Target, a pentapeptide repeat-containing protein from unclassified Synechococcales: MRASHPLQERKLQERIVTFLQQYASGTRVFTRVVMRNNQPVVSGPDLQGANLSGTDLEDIVLNGANLPQTNFSWANLQGADLCETNLASGNFWHAKLGQAKLKGAKLGAAFLVGADLTGAQLAGADLSYANLKDAILNGTDLDGAILTQAVMPDGSLHD

Starting binder, a 70-residue minibinder: QIRIFNVIVEYNEDTSEDQYIKAILIALEIEKSYLQRKVKKSNDKEEIKELKEEIEEIKEEYEELKKELE

Backbone model:
Amino acid sequence: MRASHPLQERKLQERIVTFLQQYASGTRVFTRVVMRNNQPVVSGPDLQGANLSGTDLEDIVLNGANLPQTNFSWANLQGADLCETNLASGNFWHAKLGQAKLKGAKLGAAFLVGADLTGAQLAGADLSYANLKDAILNGTDLDGAILTQAVMPDGSLHD
Amino acid sequence: QIRIFNVIVEYNEDTSEDQYIKAILIALEIEKSYLQRKVKKSNDKEEIKELKEEIEEIKEEYEELKKELE
Repeated sequence: MRASHPLQERKLQERIVTFLQQYASGTRVFTRVVMRNNQPVVSGPDLQGANLSGTDLEDIVLNGANLPQTNFSWANLQGADLCETNLASGNFWHAKLGQAKLKGAKLGAAFLVGADLTGAQLAGADLSYANLKDAILNGTDLDGAILTQAVMPDGSLHD
Repeated sequence: QIRIFNVIVEYNEDTSEDQYIKAILIALEIEKSYLQRKVKKSNDKEEIKELKEEIEEIKEEYEELKKELE
């Protein structure tokens, strides 16, 4: 992850393979409920930095996953549940996120150029410094989203 | 750990009964939300009927467990 340590990269690749095999076998719910500080919280897979470009992950449930710097370019995430997911600095170039649930997701500095967010629920999401140029926002719910310094679909900067 | 439909709940021996119940309630909401999305996307009337029955079972379990909280 930070340095290209061969063991850590191999372990990440093994987690990616397992994750994709589980999805291919029909698993859709990857979110768990765990105890942190004696409180139940949602948690999901830790795939930080993973290359998931072009994968089919339609309707996947990933609430609470740790996915910063993950490459989702061209991925199918239609209908995915990504609420409260850490997606900071993720690559969503031309990703399909129609009808996705992204309430409270952390998308700071995410690359969403050309992404399809039609009907997506982004209420309360952090999109600060995100790049939404050419993104499709038809019917997208941005109520309470943080758009500080985001590049909007028309290329303008949100203050 | 235990499995609540499709959702795994992880706990330890220090988990209080109330926190365990709250964890199950969260898991039931996750499962319900997932099934509701499947209903919206399905074109199979038999599948829709089965999904709606499972959603109703989850709602009943949710309300029964919620009564155990103070």

The target's site includes strand residues Arg32 to Met35, Gln39, Pro40 and Val42, and loop residues such as Val29, Asn38, Glu58, Asp59, Gly79 and Lys101. The binder meets it mainly with its second strand and first helix. All structures and binding outcomes here are computer predictions, not measurements.

Each step is compared with the best design so far, initially the starting binder. Swapped residues always belong to the binder, and their contact partners to the target.

## Step 1

Problem: Ile8 pairs backbones with target Val33 and rests on Arg32, Ile30 grazes a mostly hydrophobic patch, and Lys41 salt-bridges Glu58 and Asp59. Do Ile8Gln, Ile30Met and Lys41Ala tend to improve or spoil binding?

Solution: They spoil predicted binding badly, leaving no reliable pose. Losing both a strand-favoring side chain and the salt bridges may be responsible.

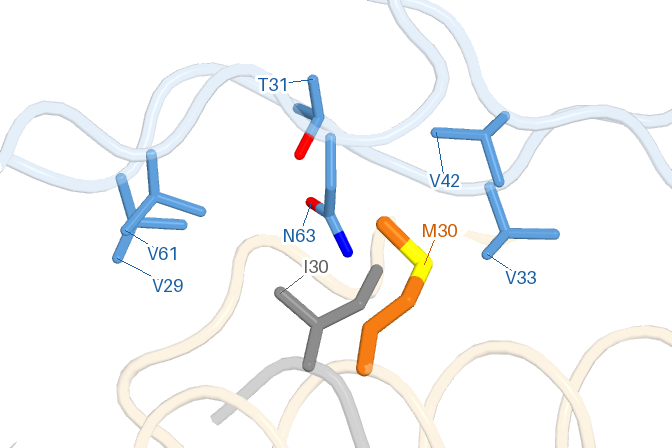
Ile30Met near target Val29, Val33 and Val61, with the old side chain gray, the new orange and target residues blue. These views use one predicted model apiece and draw its polar contacts as dashes; only those that persist from model to model count as bonds in the text.

## Step 2

Problem: Helix residue Ile30 brushes target Thr31 and nearby valines, while Ser33 hydrogen-bonds to Lys101. Is binding lost with Ile30Thr and Ser33Glu?

Solution: Yes, predicted binding declines sharply. Thr30 settles against target Thr31, but Glu33 finds no lasting partner, and binder Lys41 loses its bridge to Glu58. These polar losses may outweigh the new contact.

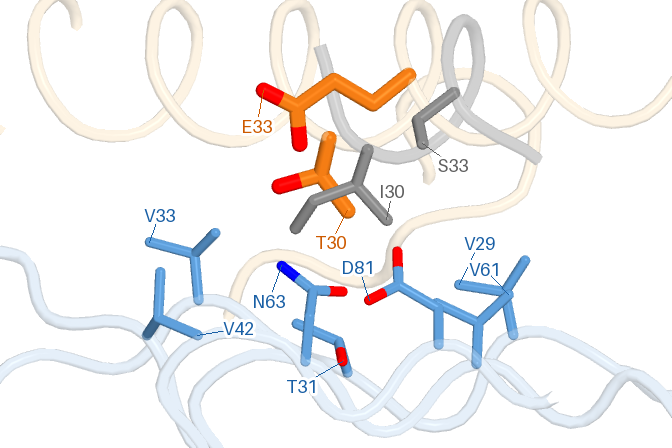
Ile30Thr and Ser33Glu near target Thr31, Val61 and Asp81.

## Step 3

Problem: Strand residue Val7 skims target Arg32 and its neighbors, and helix residue Tyr20 skims Met35. Do Val7Asn and Tyr20Phe make a weaker binder?

Solution: Yes, a much weaker one in the model. Asn7 gains a backbone hydrogen bond to Arg32, but binder Asn6 and Ala23 leave target Val29 and Pro40. Asparagine may support the strand less well than valine.

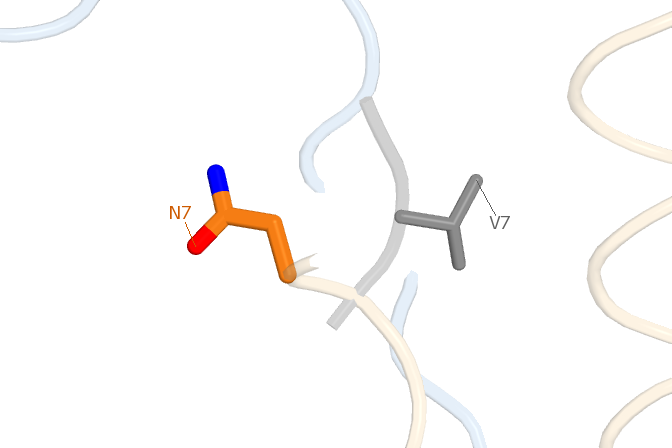
Val7Asn, with the old binder laid onto the new pose and no target residue near enough to draw.

## Step 4

Problem: Val7 contacts the target lightly, strand residue Glu10 salt-bridges Arg32 and pairs backbones with Val33, and Ser33 bonds to Lys101. Are Val7Glu, Glu10Phe and Ser33Thr predicted to strengthen or weaken binding?

Solution: They are predicted to weaken it greatly, and no credible complex emerges. Phenylalanine cannot replace the salt bridge, one plausible cause.

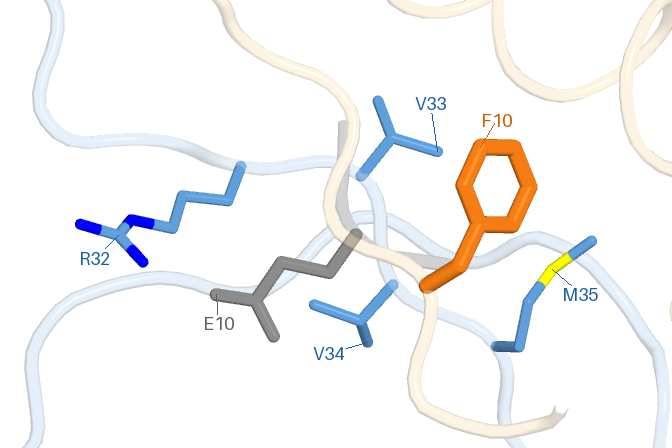
Glu10Phe, laid onto the earlier pose, beside target Arg32 to Met35.

## Step 5

Problem: Strand residue Val9 rests on target Val33. On the helix, Gln19 hydrogen-bonds to Asn38's backbone, and Arg37 to those of Gly79 and Gln99. What do Val9Phe, Gln19Gly and Arg37His do to binding?

Solution: They weaken predicted binding severely. Phe9 keeps Val33 and His37 bonds to Asp59, but Gly19 only grazes the target. Glycine may also loosen the helix, as binder Ala23 leaves Pro40.

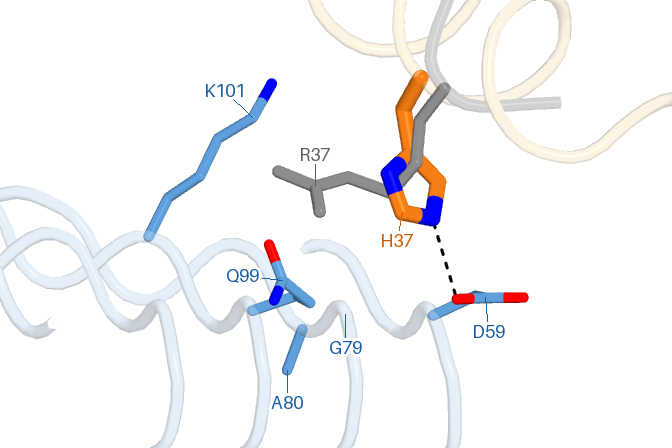
Arg37His near target Asp59, Gly79 and Lys101.

## Step 6

Problem: Loop residue Asn6 leans on target Val29, and Glu10 engages Arg32, Val33 and Val34. Do Asn6Ile and Glu10Ser tend to improve or spoil binding?

Solution: They spoil it considerably in the prediction. Ile6 keeps Val29, but Ser10 loses both the salt bridge and the backbone pairing, probably loosening the strand.

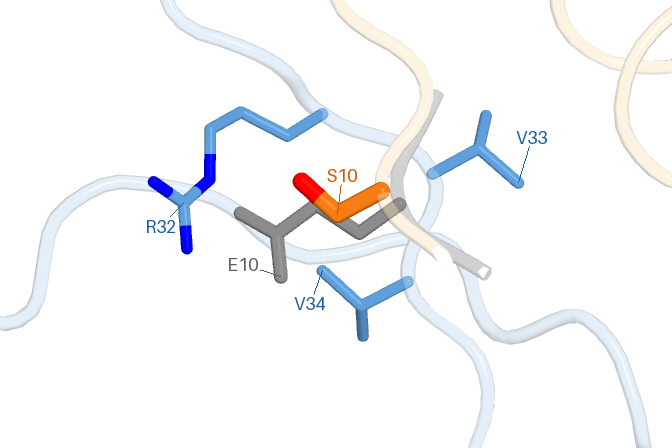
Glu10Ser beside target Arg32, Val33 and Val34.

## Step 7

Problem: Val9 sits against target Val33, and Arg37 bonds to the loop backbone at Gly79 and Gln99. Is binding lost with Val9Tyr and Arg37Ile?

Solution: Yes, predicted binding falls steeply, with no trustworthy pose. Tyrosine may crowd the strand, and isoleucine's side chain cannot hydrogen-bond.

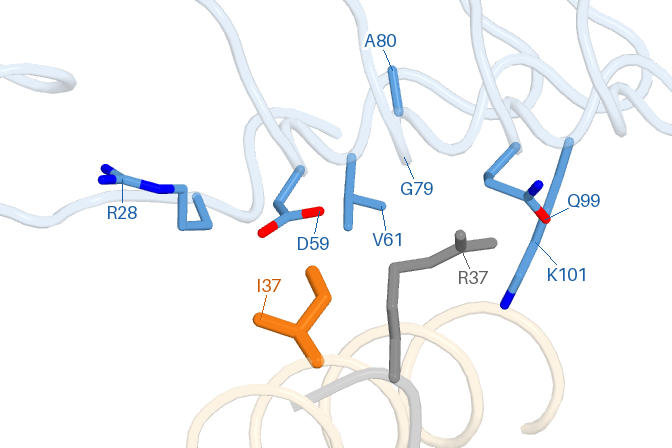
Arg37Ile near target Asp59, Gly79 and Gln99.

## Step 8

Problem: Ile8 lies against target Arg32 and pairs with Val33, while Gln19 touches and bonds to Asn38. Do Ile8Pro and Gln19Asn make a weaker binder?

Solution: No, a stronger one is predicted, and both swaps carry forward. Pro8 keeps the pairing, presumably through its carbonyl, since proline has no backbone NH. The shorter Asn19 still bonds to Asn38 and now rests on Pro40, perhaps a snugger fit, though neither swap is tested alone.

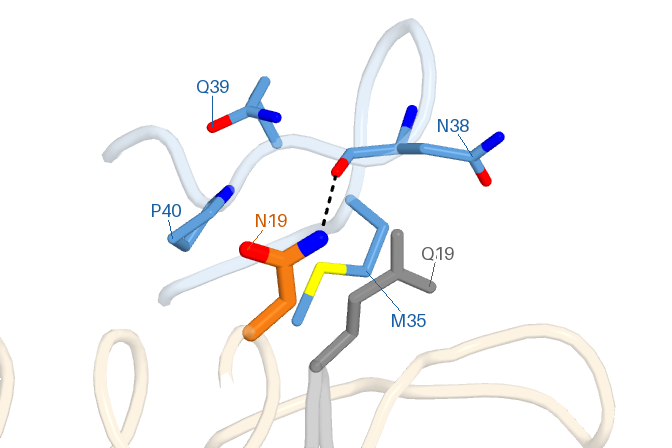
Gln19Asn beside target Met35, Asn38 and Pro40.

## Step 9

Problem: Asn6 and Val7 both brush target Val29, and Pro8 contacts Arg32 and Val33. Are Asn6His, Val7Thr and Pro8Tyr predicted to strengthen or weaken binding?

Solution: They are predicted to weaken it markedly. Tyr8 adds Val29, but His6 and Thr7 make no lasting contact, and binder Arg37 loses a salt bridge to Glu58. The binder may be shifting on the site.

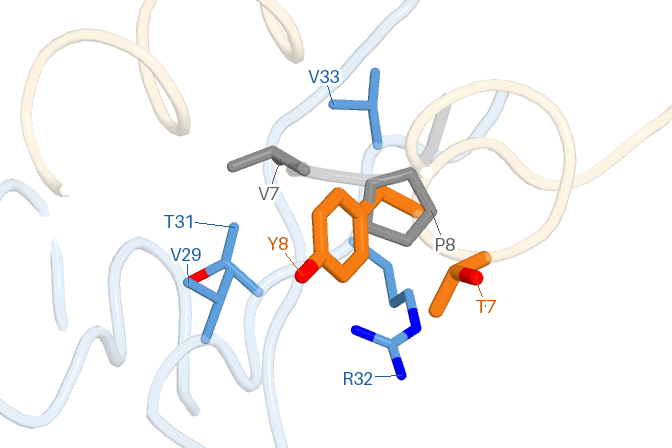
Pro8Tyr and Val7Thr beside target Val29, Arg32 and Val33.

## Step 10

Problem: Glu10 salt-bridges target Arg32, loop residue Asp14 grazes Asn38, and Lys41 bridges Glu58 and Asp59. What do Glu10Arg, Asp14Asn and Lys41Pro do to binding?

Solution: They weaken predicted binding drastically, and the pose becomes uncertain. Arg10 would face a like charge, while Pro41 forfeits salt bridges and may distort the helix.

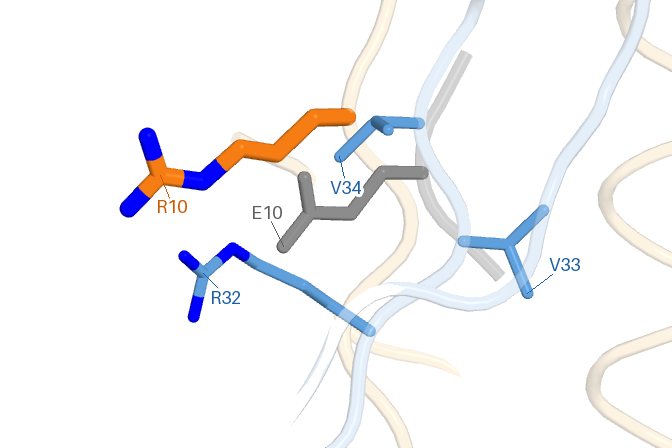
Glu10Arg beside target Arg32, Val33 and Val34.

## Step 11

Problem: Pro8 and Glu10 both contact target Arg32, and Asn19 holds Asn38 and Pro40. Do Pro8Tyr, Glu10Lys and Asn19Asp tend to improve or spoil binding?

Solution: They spoil predicted binding substantially. Tyr8 keeps proline's contacts, but Lys10 retains only the backbone pairing, and Asp19 moves to Met35. Lysine cannot salt-bridge arginine, nor can charged aspartate donate to a backbone carbonyl, so either may contribute.

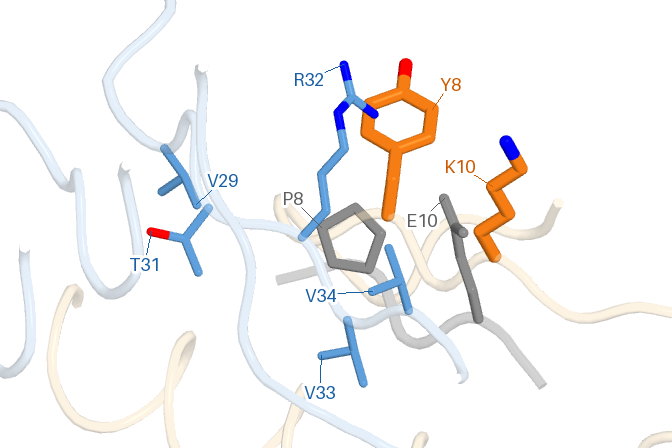
Glu10Lys and Pro8Tyr beside target Arg32, Val33 and Val34.

## Step 12

Problem: Glu10 bridges target Arg32, Ser33 bonds to Lys101, and helix residue Tyr34 lies on Arg28 and Val61. Is binding lost with Glu10Arg, Ser33Gly and Tyr34Phe?

Solution: Yes, computed binding drops heavily. Phe34 keeps its partners, and Gly33 reaches Lys101 through its backbone. Arg10 sits close to target Arg32, making repulsion a likely contributor.

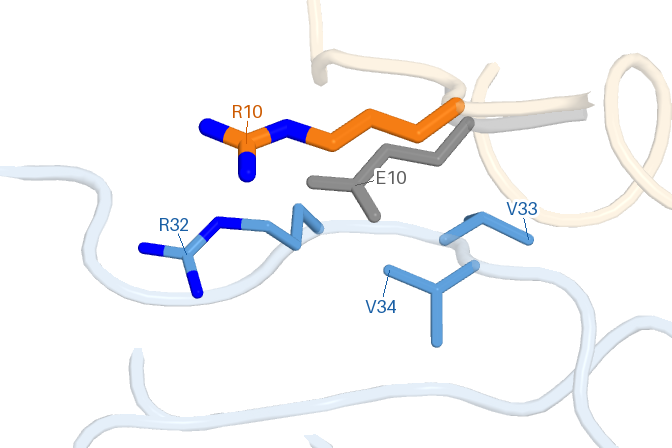
Glu10Arg next to target Arg32, Val33 and Val34.

## Step 13

Problem: Asp14 skims target Asn38, while Arg37 salt-bridges Glu58 and Asp59 and touches Gly79. Do Asp14Asn and Arg37His make a weaker binder?

Solution: Yes, far weaker by prediction. Asn14 still skims Asn38, His37 trades the salt bridges for a hydrogen bond to Asp59, and binder Phe5 leaves Val29. That trade may be costly in this design.

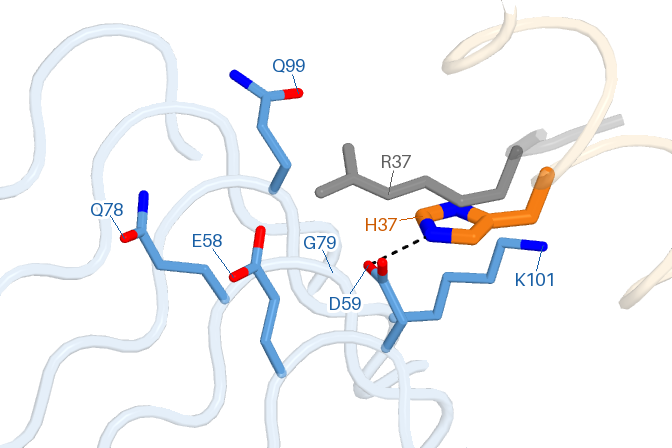
Arg37His near target Glu58, Asp59 and Gly79.

## Step 14

Problem: Helix residue Ile26 nestles against target Val33 and Pro40, and Arg37 bridges Glu58 and Asp59. Are Ile26Val and Arg37Tyr predicted to strengthen or weaken binding?

Solution: They are predicted to weaken it greatly, with no dependable pose. Valine may leave a hydrophobic gap, and tyrosine may fit the acidic loop poorly.

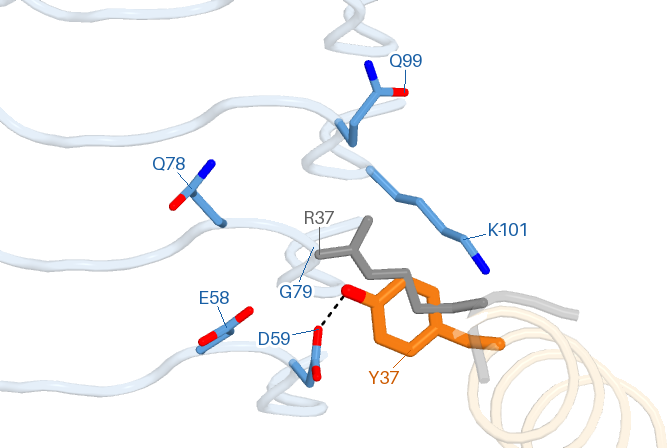
Arg37Tyr near target Glu58, Asp59 and Gly79.

## Step 15

Problem: Pro8 contacts target Arg32 and Val33, Asp14 brushes Asn38, and Arg37 bridges Glu58 and Asp59. What do Pro8Ile, Asp14Asn and Arg37His do to binding?

Solution: They strengthen predicted binding, and all three carry forward. His37 bonds to Asp59 and rests on Gly79, binder Val9 gains target Val33, and binder Asn6 and Tyr34 regain Val29. Only Ile8 separates this design from step 13, so it makes the difference here, probably by giving a more regular strand than proline does.

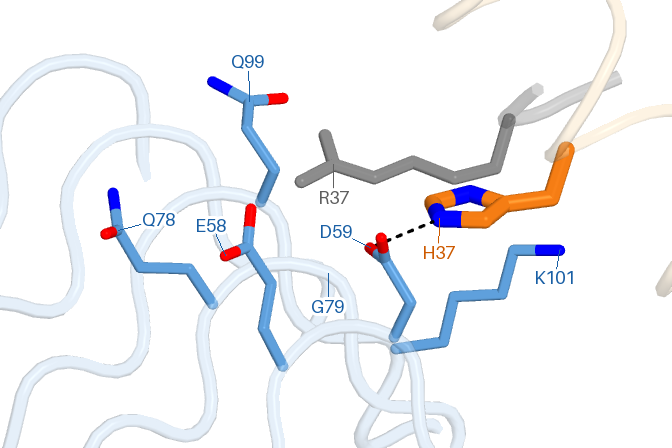
Arg37His beside target Asp59, Gly79 and Lys101.

## Step 16

Problem: Ile8 engages target Arg32 and Val33, while helix residues Leu25 and Glu50 have no lasting target contact. Do Ile8Pro, Leu25Arg and Glu50Asp tend to improve or spoil binding?

Solution: They spoil predicted binding badly, and no convincing pose remains. This echoes step 13, where proline accompanies Asn14 and His37, though Arg25 could also disturb the fold.

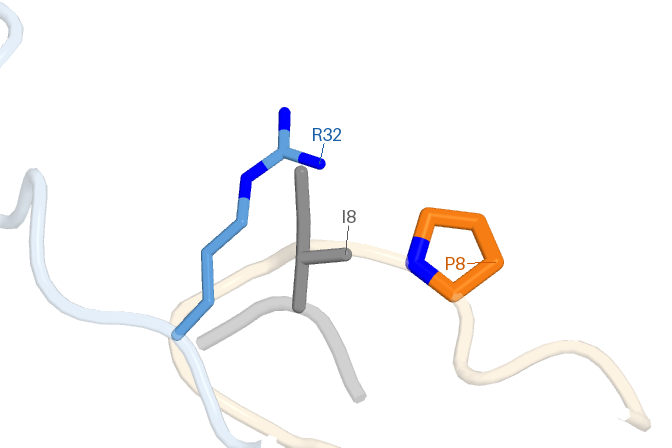
Ile8Pro, laid onto the earlier pose, beside target Arg32.

## Step 17

Problem: Asn6 rests on target Val29, while Glu54 and Glu57, on the second helix, make no steady contact. Is binding lost with Asn6Glu, Glu54Lys and Glu57Lys?

Solution: Yes, predicted binding declines sharply, without a reliable pose. A charge beside Val29 may be unfavorable, but the contacts say nothing about the lysines' role.

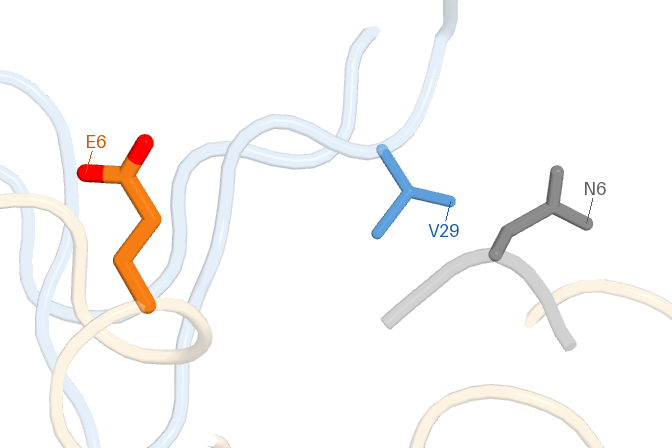
Asn6Glu, laid onto the earlier pose, beside target Val29.

## What the predictions favor

The best design comes from step 15 and differs from the start by Asp14Asn, Gln19Asn and Arg37His. Its modelled interface is confident, and its predicted binding far better than the start's.

Final sequence: QIRIFNVIVEYNENTSEDNYIKAILIALEIEKSYLQHKVKKSNDKEEIKELKEEIEEIKEEYEELKKELE

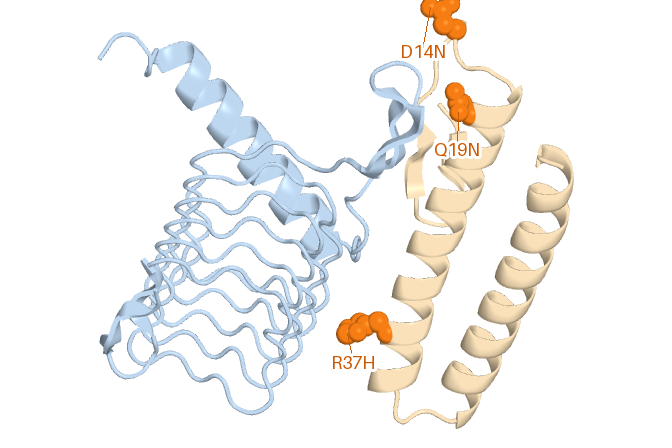
The final complex, with the target pale blue, the binder pale orange and side chains that differ from the start as orange spheres.

The predictions favor a binder strand paired with target Val33, with branched hydrophobic Ile8 and Val9, and acidic Glu10 facing target Arg32. Along the helix, they favor a short amide at 19 for target Asn38 and Pro40, hydrophobic Ile26 for Val33 and Pro40, small polar Ser33 for Lys101, and aromatic Tyr34 for Arg28, Val29 and Val61. The target's acidic loop is met by hydrogen-bonding His37, in company with Ile8, and positive Lys41.

The predictions argue against replacing Glu10, especially with a positive residue, and against combining Pro8 with Asn14 and His37. Designs that replace Val7, Val9 or Lys41, or put glycine in the first helix, also fare poorly. Because every step combines swaps, most single-position preferences remain inferences.